# Designing a nanobody against the toxin RelE

A phenylalanine on a helix of RelE, a bacterial addiction module toxin, lay among the side chains of the starting nanobody's CDR3 loop. The site continued along that helix and onto a neighbouring strand.

Target sequence: MTREFIRTNEFEKRCKSLGLSEDNIRELESFLCLYPEAGDLIQGTGGLRKLRWSLPDTGKSGGIRVVYVDFAFYEKIYFISAYSKSEKVNLSKEACNQIKKYIKLLNDEIRKK

Starting nanobody: DVQLVESGGGLVQAGGSLRLSCAASGFTFSDYAMYWGRQAPGKGREWVSGIIPDGSRTAYASSVKGRFTISRDNAKNTLYLQMNNLKPEDTALYYCVKFPIDFDSGGPYPGQGSYWGQGTQVTVSS

This is the structural model for those sequences.
Amino acid sequence: MTREFIRTNEFEKRCKSLGLSEDNIRELESFLCLYPEAGDLIQGTGGLRKLRWSLPDTGKSGGIRVVYVDFAFYEKIYFISAYSKSEKVNLSKEACNQIKKYIKLLNDEIRKK
Amino acid sequence: DVQLVESGGGLVQAGGSLRLSCAASGFTFSDYAMYWGRQAPGKGREWVSGIIPDGSRTAYASSVKGRFTISRDNAKNTLYLQMNNLKPEDTALYYCVKFPIDFDSGGPYPGQGSYWGQGTQVTVSS
């Protein structure tokens, strides 16, 4: 089983501001290669998943959340964003609908190939 | 104490094969996902291949897919990497890695504190 990981500009900016190293991100990718469905589906988004991520320096549980989409049929995972536990963001119904449209657009772009 | 001891590296010509082994002790081997990682001179660490505890799911970096095969023998507490059609760019120190996975009511998520062995050198000549 293989996954290609696409890191969006938003995800890269968030990882930089959270102080995450390339090695941290590669370990996350290694995990998702084996457990691509580990993140909880966020209802109303059409496929967005939120995964707790425990860092080497953070103890028992991660203070980080990673938001991604697994297009399993195409063997692709898109990293959408990341945030600290303290930055918790509540998604409105409108925001969920906008995310759903974005995910559908990504899926349609992948299917053209 | 967790111990991971890699072996089976060496000097091989391009197109050749090697089989790496990793003897594990100090933990219940069959409970953990395991990985092979590698590090080439002057470069960062690269994930190569992973396998879940019961061996039923494997994953590979795109650079090694179709050439490398990961396996495990839980009765012998041993992790393996069969490397075929080796290329000069496969030259690296290869590490056996125990990957900690944490759980809660939401299921598995990546933990911290992966354990790396000492490594075994693979050198592929052109």

Numbering is sequential along each chain, with no antibody scheme applied. All structures and effects on binding here were computational predictions, and none was measured.

The phenylalanine was target F31, contacted by binder F99, I101, P108 and P110. Binder D104 and Y109 engaged target R52, while CDR1, CDR2 and the framework covered target S30, C33 and L34. Both chains had a Y35.

Every replacement below was in the binder. Each candidate was built on and compared with the template, the best design so far, and its replacements were kept only if it became the new template.

## 1. G111Y

On a quick pass, G111Y seemed to hurt predicted binding. G111, in CDR3, had only grazed target S54, and the tyrosine variant could not be placed reliably. Losing glycine's flexibility may have mattered, but the contacts offered no explanation.

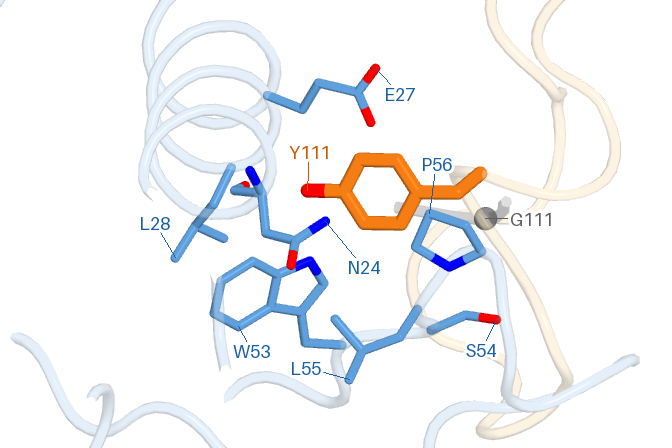
G111Y laid onto the template's pose near target W53 and S54, with the old side chain gray, the new one orange and target residues blue. Dashes in these pictures mark polar contacts in a single prediction; the description keeps to bonds found in a majority of the models.

## 2. I101F

My read on I101F was a probable large loss in predicted affinity. The CDR3 isoleucine had rested against target F31 and Y35. An aromatic ring is a plausible partner for both, yet in this loop it gave no dependable binding arrangement.

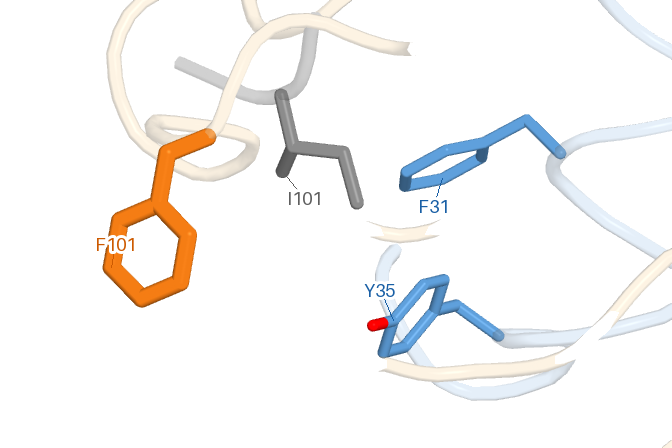
I101F laid onto the template's pose beside target F31 and Y35.

## 3. D102E+G106V+P108E

Predicted binding after D102E+G106V+P108E was tentatively reduced. Within CDR3, D102 had lacked a steady partner, G106 had brushed target A38 and D40, and P108 had lain against target F31 and Y35. The new complex was uncertain. Putting a charge against aromatic rings was one possible cause, though it was not tested alone.

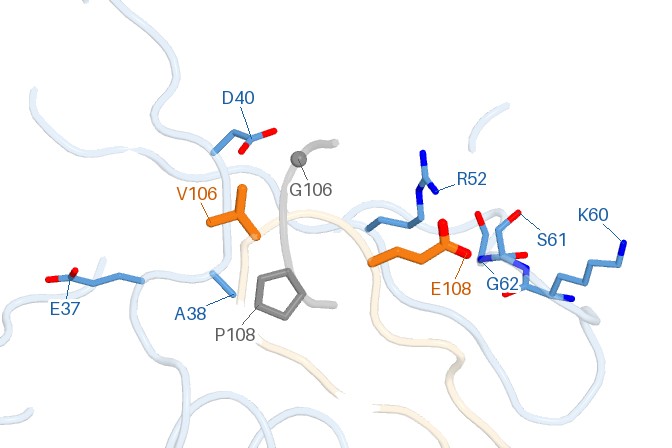
P108E and G106V laid onto the template's pose near target A38, D40 and R52.

## 4. I52S+P108G+P110L

At first look, I52S+P108G+P110L seemed to weaken modelled binding. I52 in CDR2 had covered target L34 and Y35, while both prolines had met target F31. No trustworthy pose emerged. Serine and glycine offer less nonpolar surface, and two backbone restraints vanished together, so several explanations remained open.

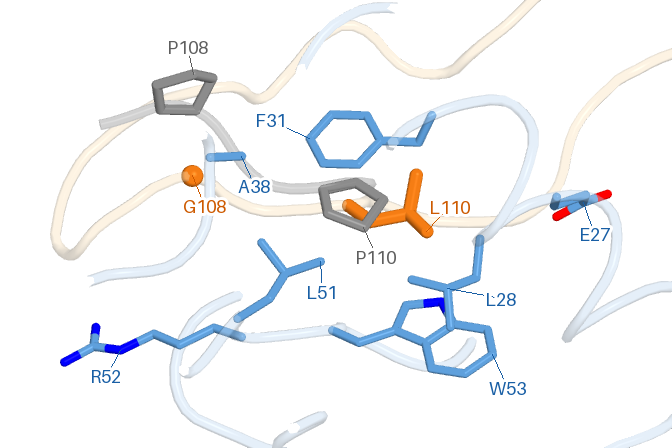
P110L and P108G with target F31, L51 and W53.

## 5. P110W

I read P110W as a likely large drop in computed affinity. P110 had nestled against target F31, L51 and W53 and formed a backbone hydrogen bond with target S54. The variant had no well-defined placement, suggesting that tryptophan was too bulky or that the loop needed proline's fixed bend.

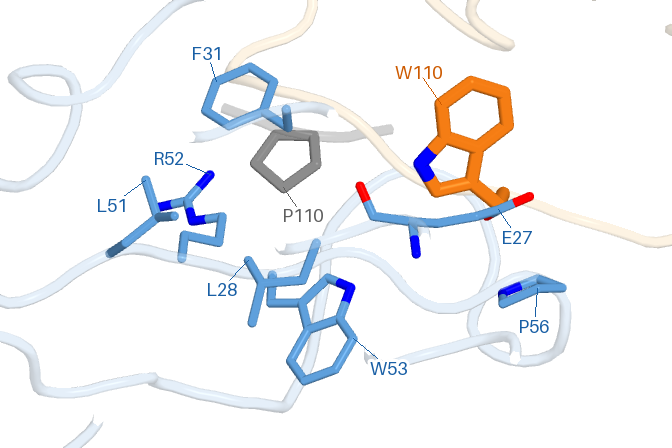
P110W laid onto the template's pose among target F31, L51 and W53.

## 6. Y109S

After Y109S, predicted binding was sharply reduced, tentatively. This CDR3 tyrosine had both leaned on target R52 and hydrogen-bonded to it. Serine kept a hydroxyl but gave no credible complex, so the ring's reach and its broad face against arginine probably mattered.

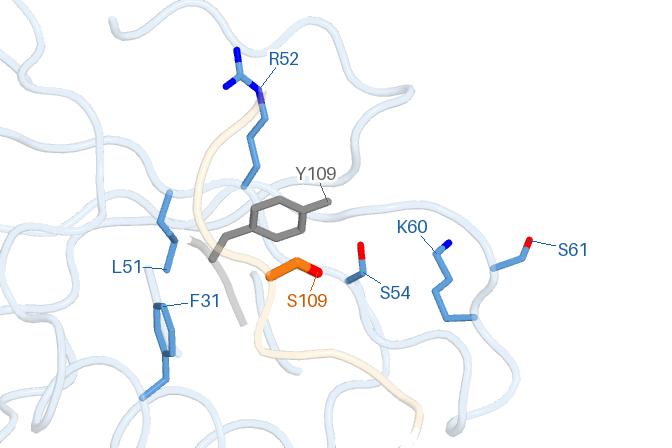
Y109S with target R52 and S54.

## 7. F99M+G106S+G111Y

A quick pass suggested that F99M+G106S+G111Y helped predicted binding, and this became the template. F99 had touched target E27 and F31, whereas the flexible methionine lay along target S30, F31 and L34. S106 only skimmed target D40, and Y111 now rested on target S54. Binder Q112 also gained a hydrogen bond to target N24, and binder A59 reached target M1.

Since G111Y alone had been unfavorable, its companions apparently mattered, although neither could be credited individually.

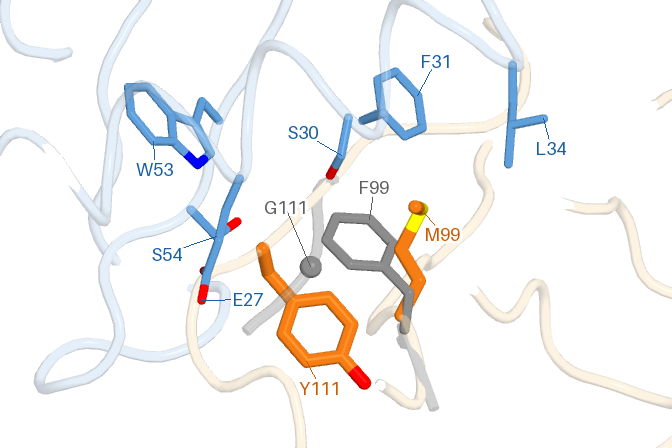
F99M and G111Y with target S30, F31, L34 and S54.

## 8. I51V+P108N+Q112H

My reading of I51V+P108N+Q112H was a probable loss in modelled affinity. Position 51 in CDR2 stayed marginal to target L34, while N108 left target F31 and Y35 for R52. Q112 had contacted target N24, W53, L55 and P56 and paired its backbone with S54, but histidine held no steady contact.

Binder Y111 gained target W53 and P56, yet the salt bridge from binder D104 to target R52 disappeared, as did binder P110's contact with target F31. The loop seemed to have loosened broadly.

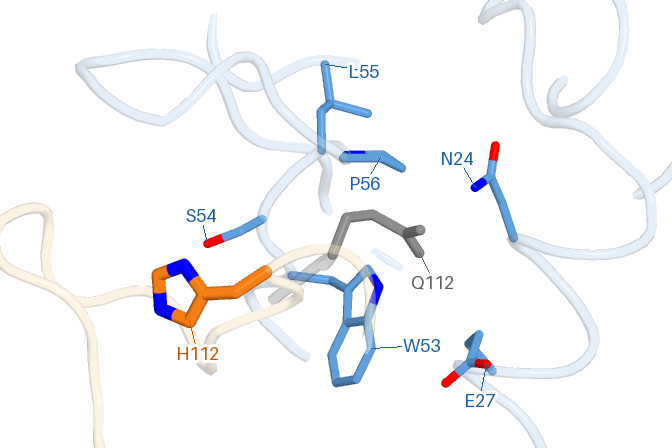
Q112H with target N24, W53, S54 and L55.

## 9. I101F

Predicted binding after I101F, now on the template from candidate 7, tentatively fell a long way. Isoleucine had still contacted target F31 and Y35, and phenylalanine again left the complex unresolved. The changes at binder positions 99, 106 and 111 apparently had not been enough to accommodate the ring.

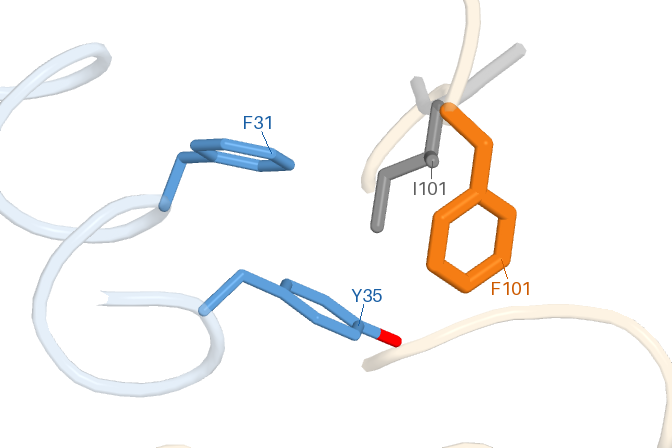
I101F laid onto the template's pose next to target F31 and Y35.

## 10. Y35H+I101R+G113A

On first inspection, Y35H+I101R+G113A seemed to hurt predicted binding badly. The nanobody shifted, and its CDR1 residue 35 left target S30 to hydrogen-bond with target Y35. R101 lost isoleucine's hold on target F31 and Y35, and A113 lost glycine's faint contact with target E27. Binder W47 also let go of target C33.

New contacts around target Y35 did not compensate. Arginine may have suited the aromatic patch poorly, but its effect was not isolated.

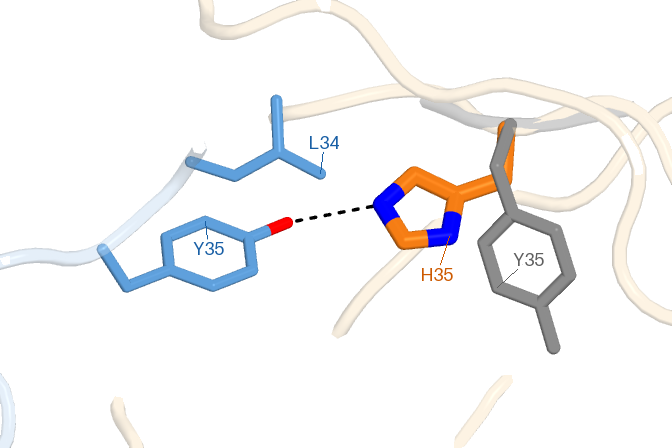
Y35H with target L34 and Y35, the old binder laid onto the new pose.

## 11. P110L

I took P110L to be a probable large loss in predicted affinity. Leucine could in principle suit proline's partners, target F31, L51 and W53, yet no reliable pose resulted. Together with P110W, this suggested that hydrophobicity was insufficient and that proline's compact shape or backbone constraint was needed.

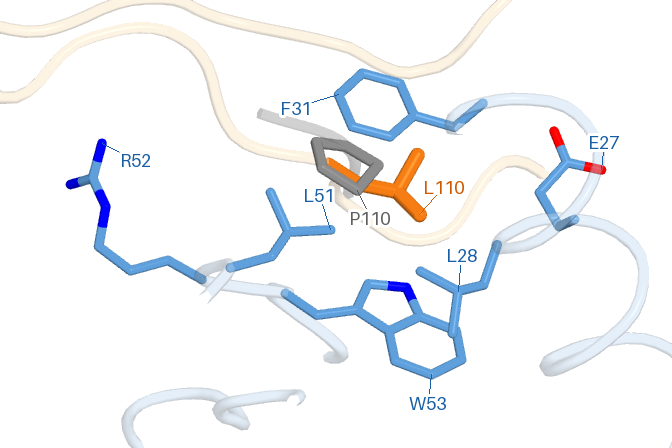
P110L with target F31, L51 and W53.

## 12. D102V+P108A+Y109W

Modelled binding after D102V+P108A+Y109W was tentatively much reduced. In this template, D102 had formed a salt bridge with target K60, P108 had covered target F31 and Y35, and Y109 had lain on target R52. The variant's position was uncertain. Losing a charge, freeing the backbone or enlarging the ring could each have contributed.

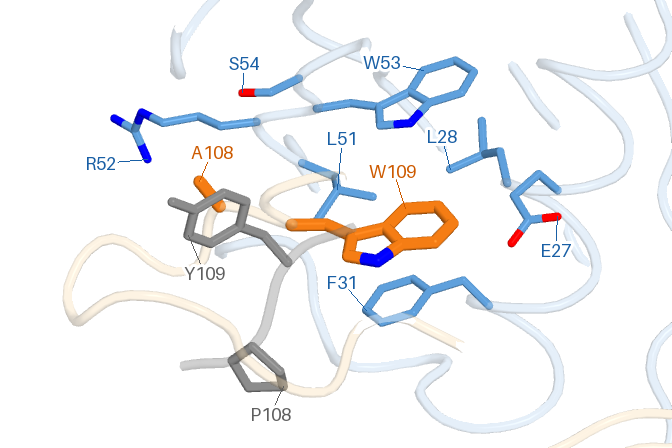
Y109W and P108A with target F31 and R52.

## 13. Y111I

At a glance, Y111I seemed to help predicted binding, and it became the template. Isoleucine rested on target S54 as tyrosine had, while binder Q112 lost some contact with target N24. The contacts therefore did not explain the gain. A smaller, beta-branched side chain may have steadied the loop beside the target strand.

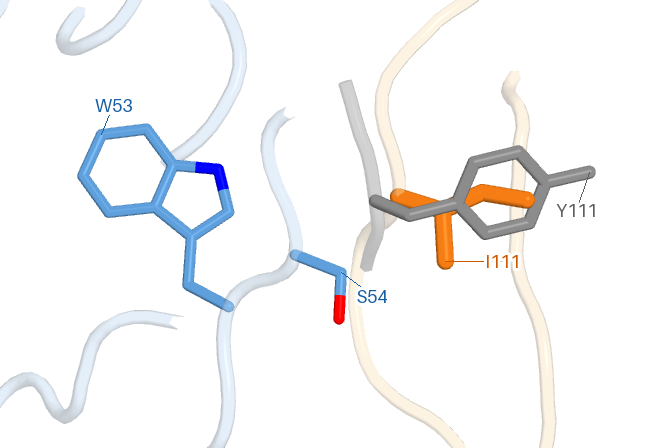
Y111I with target W53 and S54.

## 14. P100G+I101F+Q112L

My read on P100G+I101F+Q112L was a probable gain in computed affinity, making this the template. Position 100 had no steady target contact before or after. I101 had by now touched only target F31, whereas F101 reached target Y35 too. L112 kept the backbone bond to target S54 and contact with L55, trading P56 for N24 and W53. Binder D104 gained target K60, and the backbones of binder G113 and S114 hydrogen-bonded to target E27.

I101F alone had twice been unfavorable. Neighbouring glycine may have let the ring settle, though L112 or the inherited I111 could also have mattered.

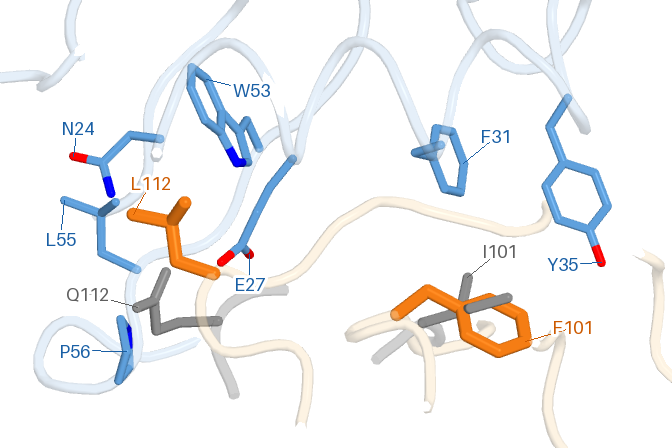
Q112L and I101F with target N24, F31, Y35, W53 and L55.

## 15. G50K+Y109R+G113S

Predicted binding after G50K+Y109R+G113S tentatively dropped steeply. G50 in CDR2 had just reached target L34, Y109 had contacted target R52 and S54, and G113's backbone had bonded to target E27. No convincing complex formed in the model. Arginine may have repelled target R52, or lysine may have crowded target L34.

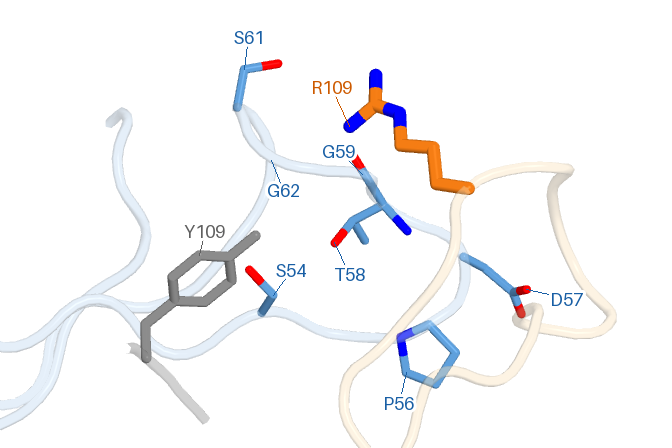
Y109R laid onto the template's pose near target S54, P56 and D57.

## 16. G50S+P110Y+G113Y

A first pass on G50S+P110Y+G113Y suggested serious harm to predicted binding. Side chains replaced the glycines near target L34 and E27, and tyrosine replaced the proline against target F31, L51 and W53. The pose became unreliable. This agreed with the single replacements at P110, although the glycine changes could have contributed.

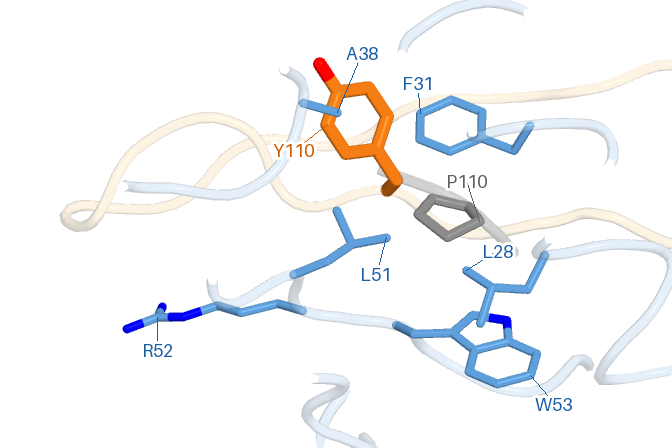
P110Y with target F31, L51 and W53.

## 17. G113P

I read G113P as probably making no real difference to predicted affinity, so the template stayed. Proline, which lacks an amide hydrogen, gave up the backbone bond to target E27 and only brushed E27 and D57. Binder D104 also lost some contact with target K60. Hydrogen bonds gained from binder S106 to target D40 and from binder S114 to target E27 may have offset this.

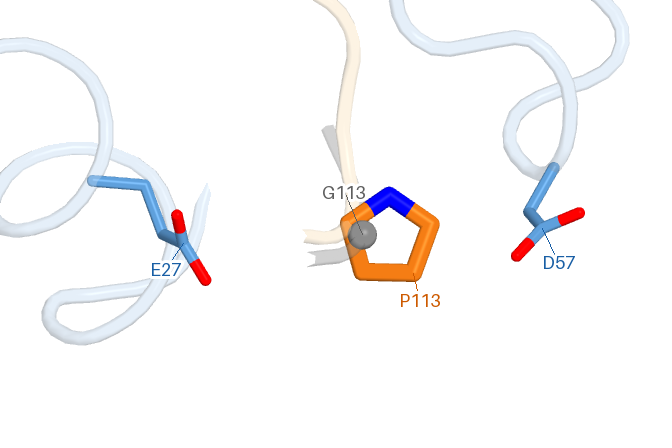
G113P with target E27 and D57.

## 18. G50L+Y109E+L112S

Computed binding after G50L+Y109E+L112S was tentatively far weaker, and the template was retained. The replacements added bulk near target L34, removed the ring on target R52, and shortened the side chain covering target N24, W53 and L55. The variant could not be positioned with confidence. Glutamate might have paired with target R52, but any such benefit did not rescue the combination.

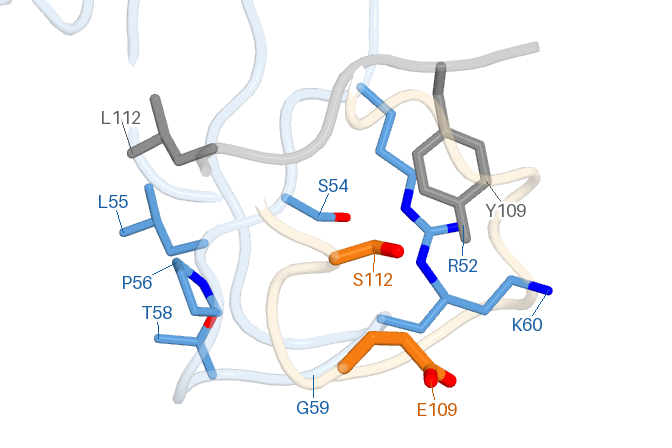
L112S and Y109E laid onto the template's pose near target R52, S54 and L55.

## What this target wants from a binder

The best design was candidate 14, which carried F99M+P100G+I101F+G106S+G111I+Q112L relative to the start. It was predicted to bind far better, with a confidently modelled interface.

Final nanobody: DVQLVESGGGLVQAGGSLRLSCAASGFTFSDYAMYWGRQAPGKGREWVSGIIPDGSRTAYASSVKGRFTISRDNAKNTLYLQMNNLKPEDTALYYCVKMGFDFDSSGPYPILGSYWGQGTQVTVSS

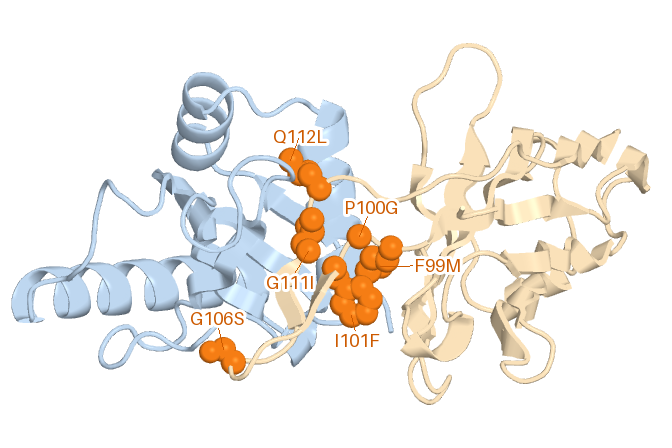
The final complex, with the target pale blue, the binder pale orange and side chains that differ from the start as orange spheres.

The predictions favored nonpolar cover around target F31, supplied by binder M99, F101, P108 and P110. Proline at 110 had the strongest support, while proline at 108 was only replaced in combinations. Phenylalanine at 101 was favored only alongside G100, I111 and L112.

Along the target strand, they favored tyrosine at binder 109 against target R52, and isoleucine over tyrosine at 111. The best design also placed leucine at 112 against target W53 and L55, paired the backbones of 110 and 112 with target S54, and kept acidic D104 bridging target R52 and K60. Binder W47 and I52 supplied further nonpolar contact around target C33 and L34.

The predictions argued against bulkier residues at binder 110, serine at 109, and I101F on its own. With less certainty, since they came only in combinations, they also disfavored any side chain tried at 50, charges at 101 or 108, and histidine or serine at 112.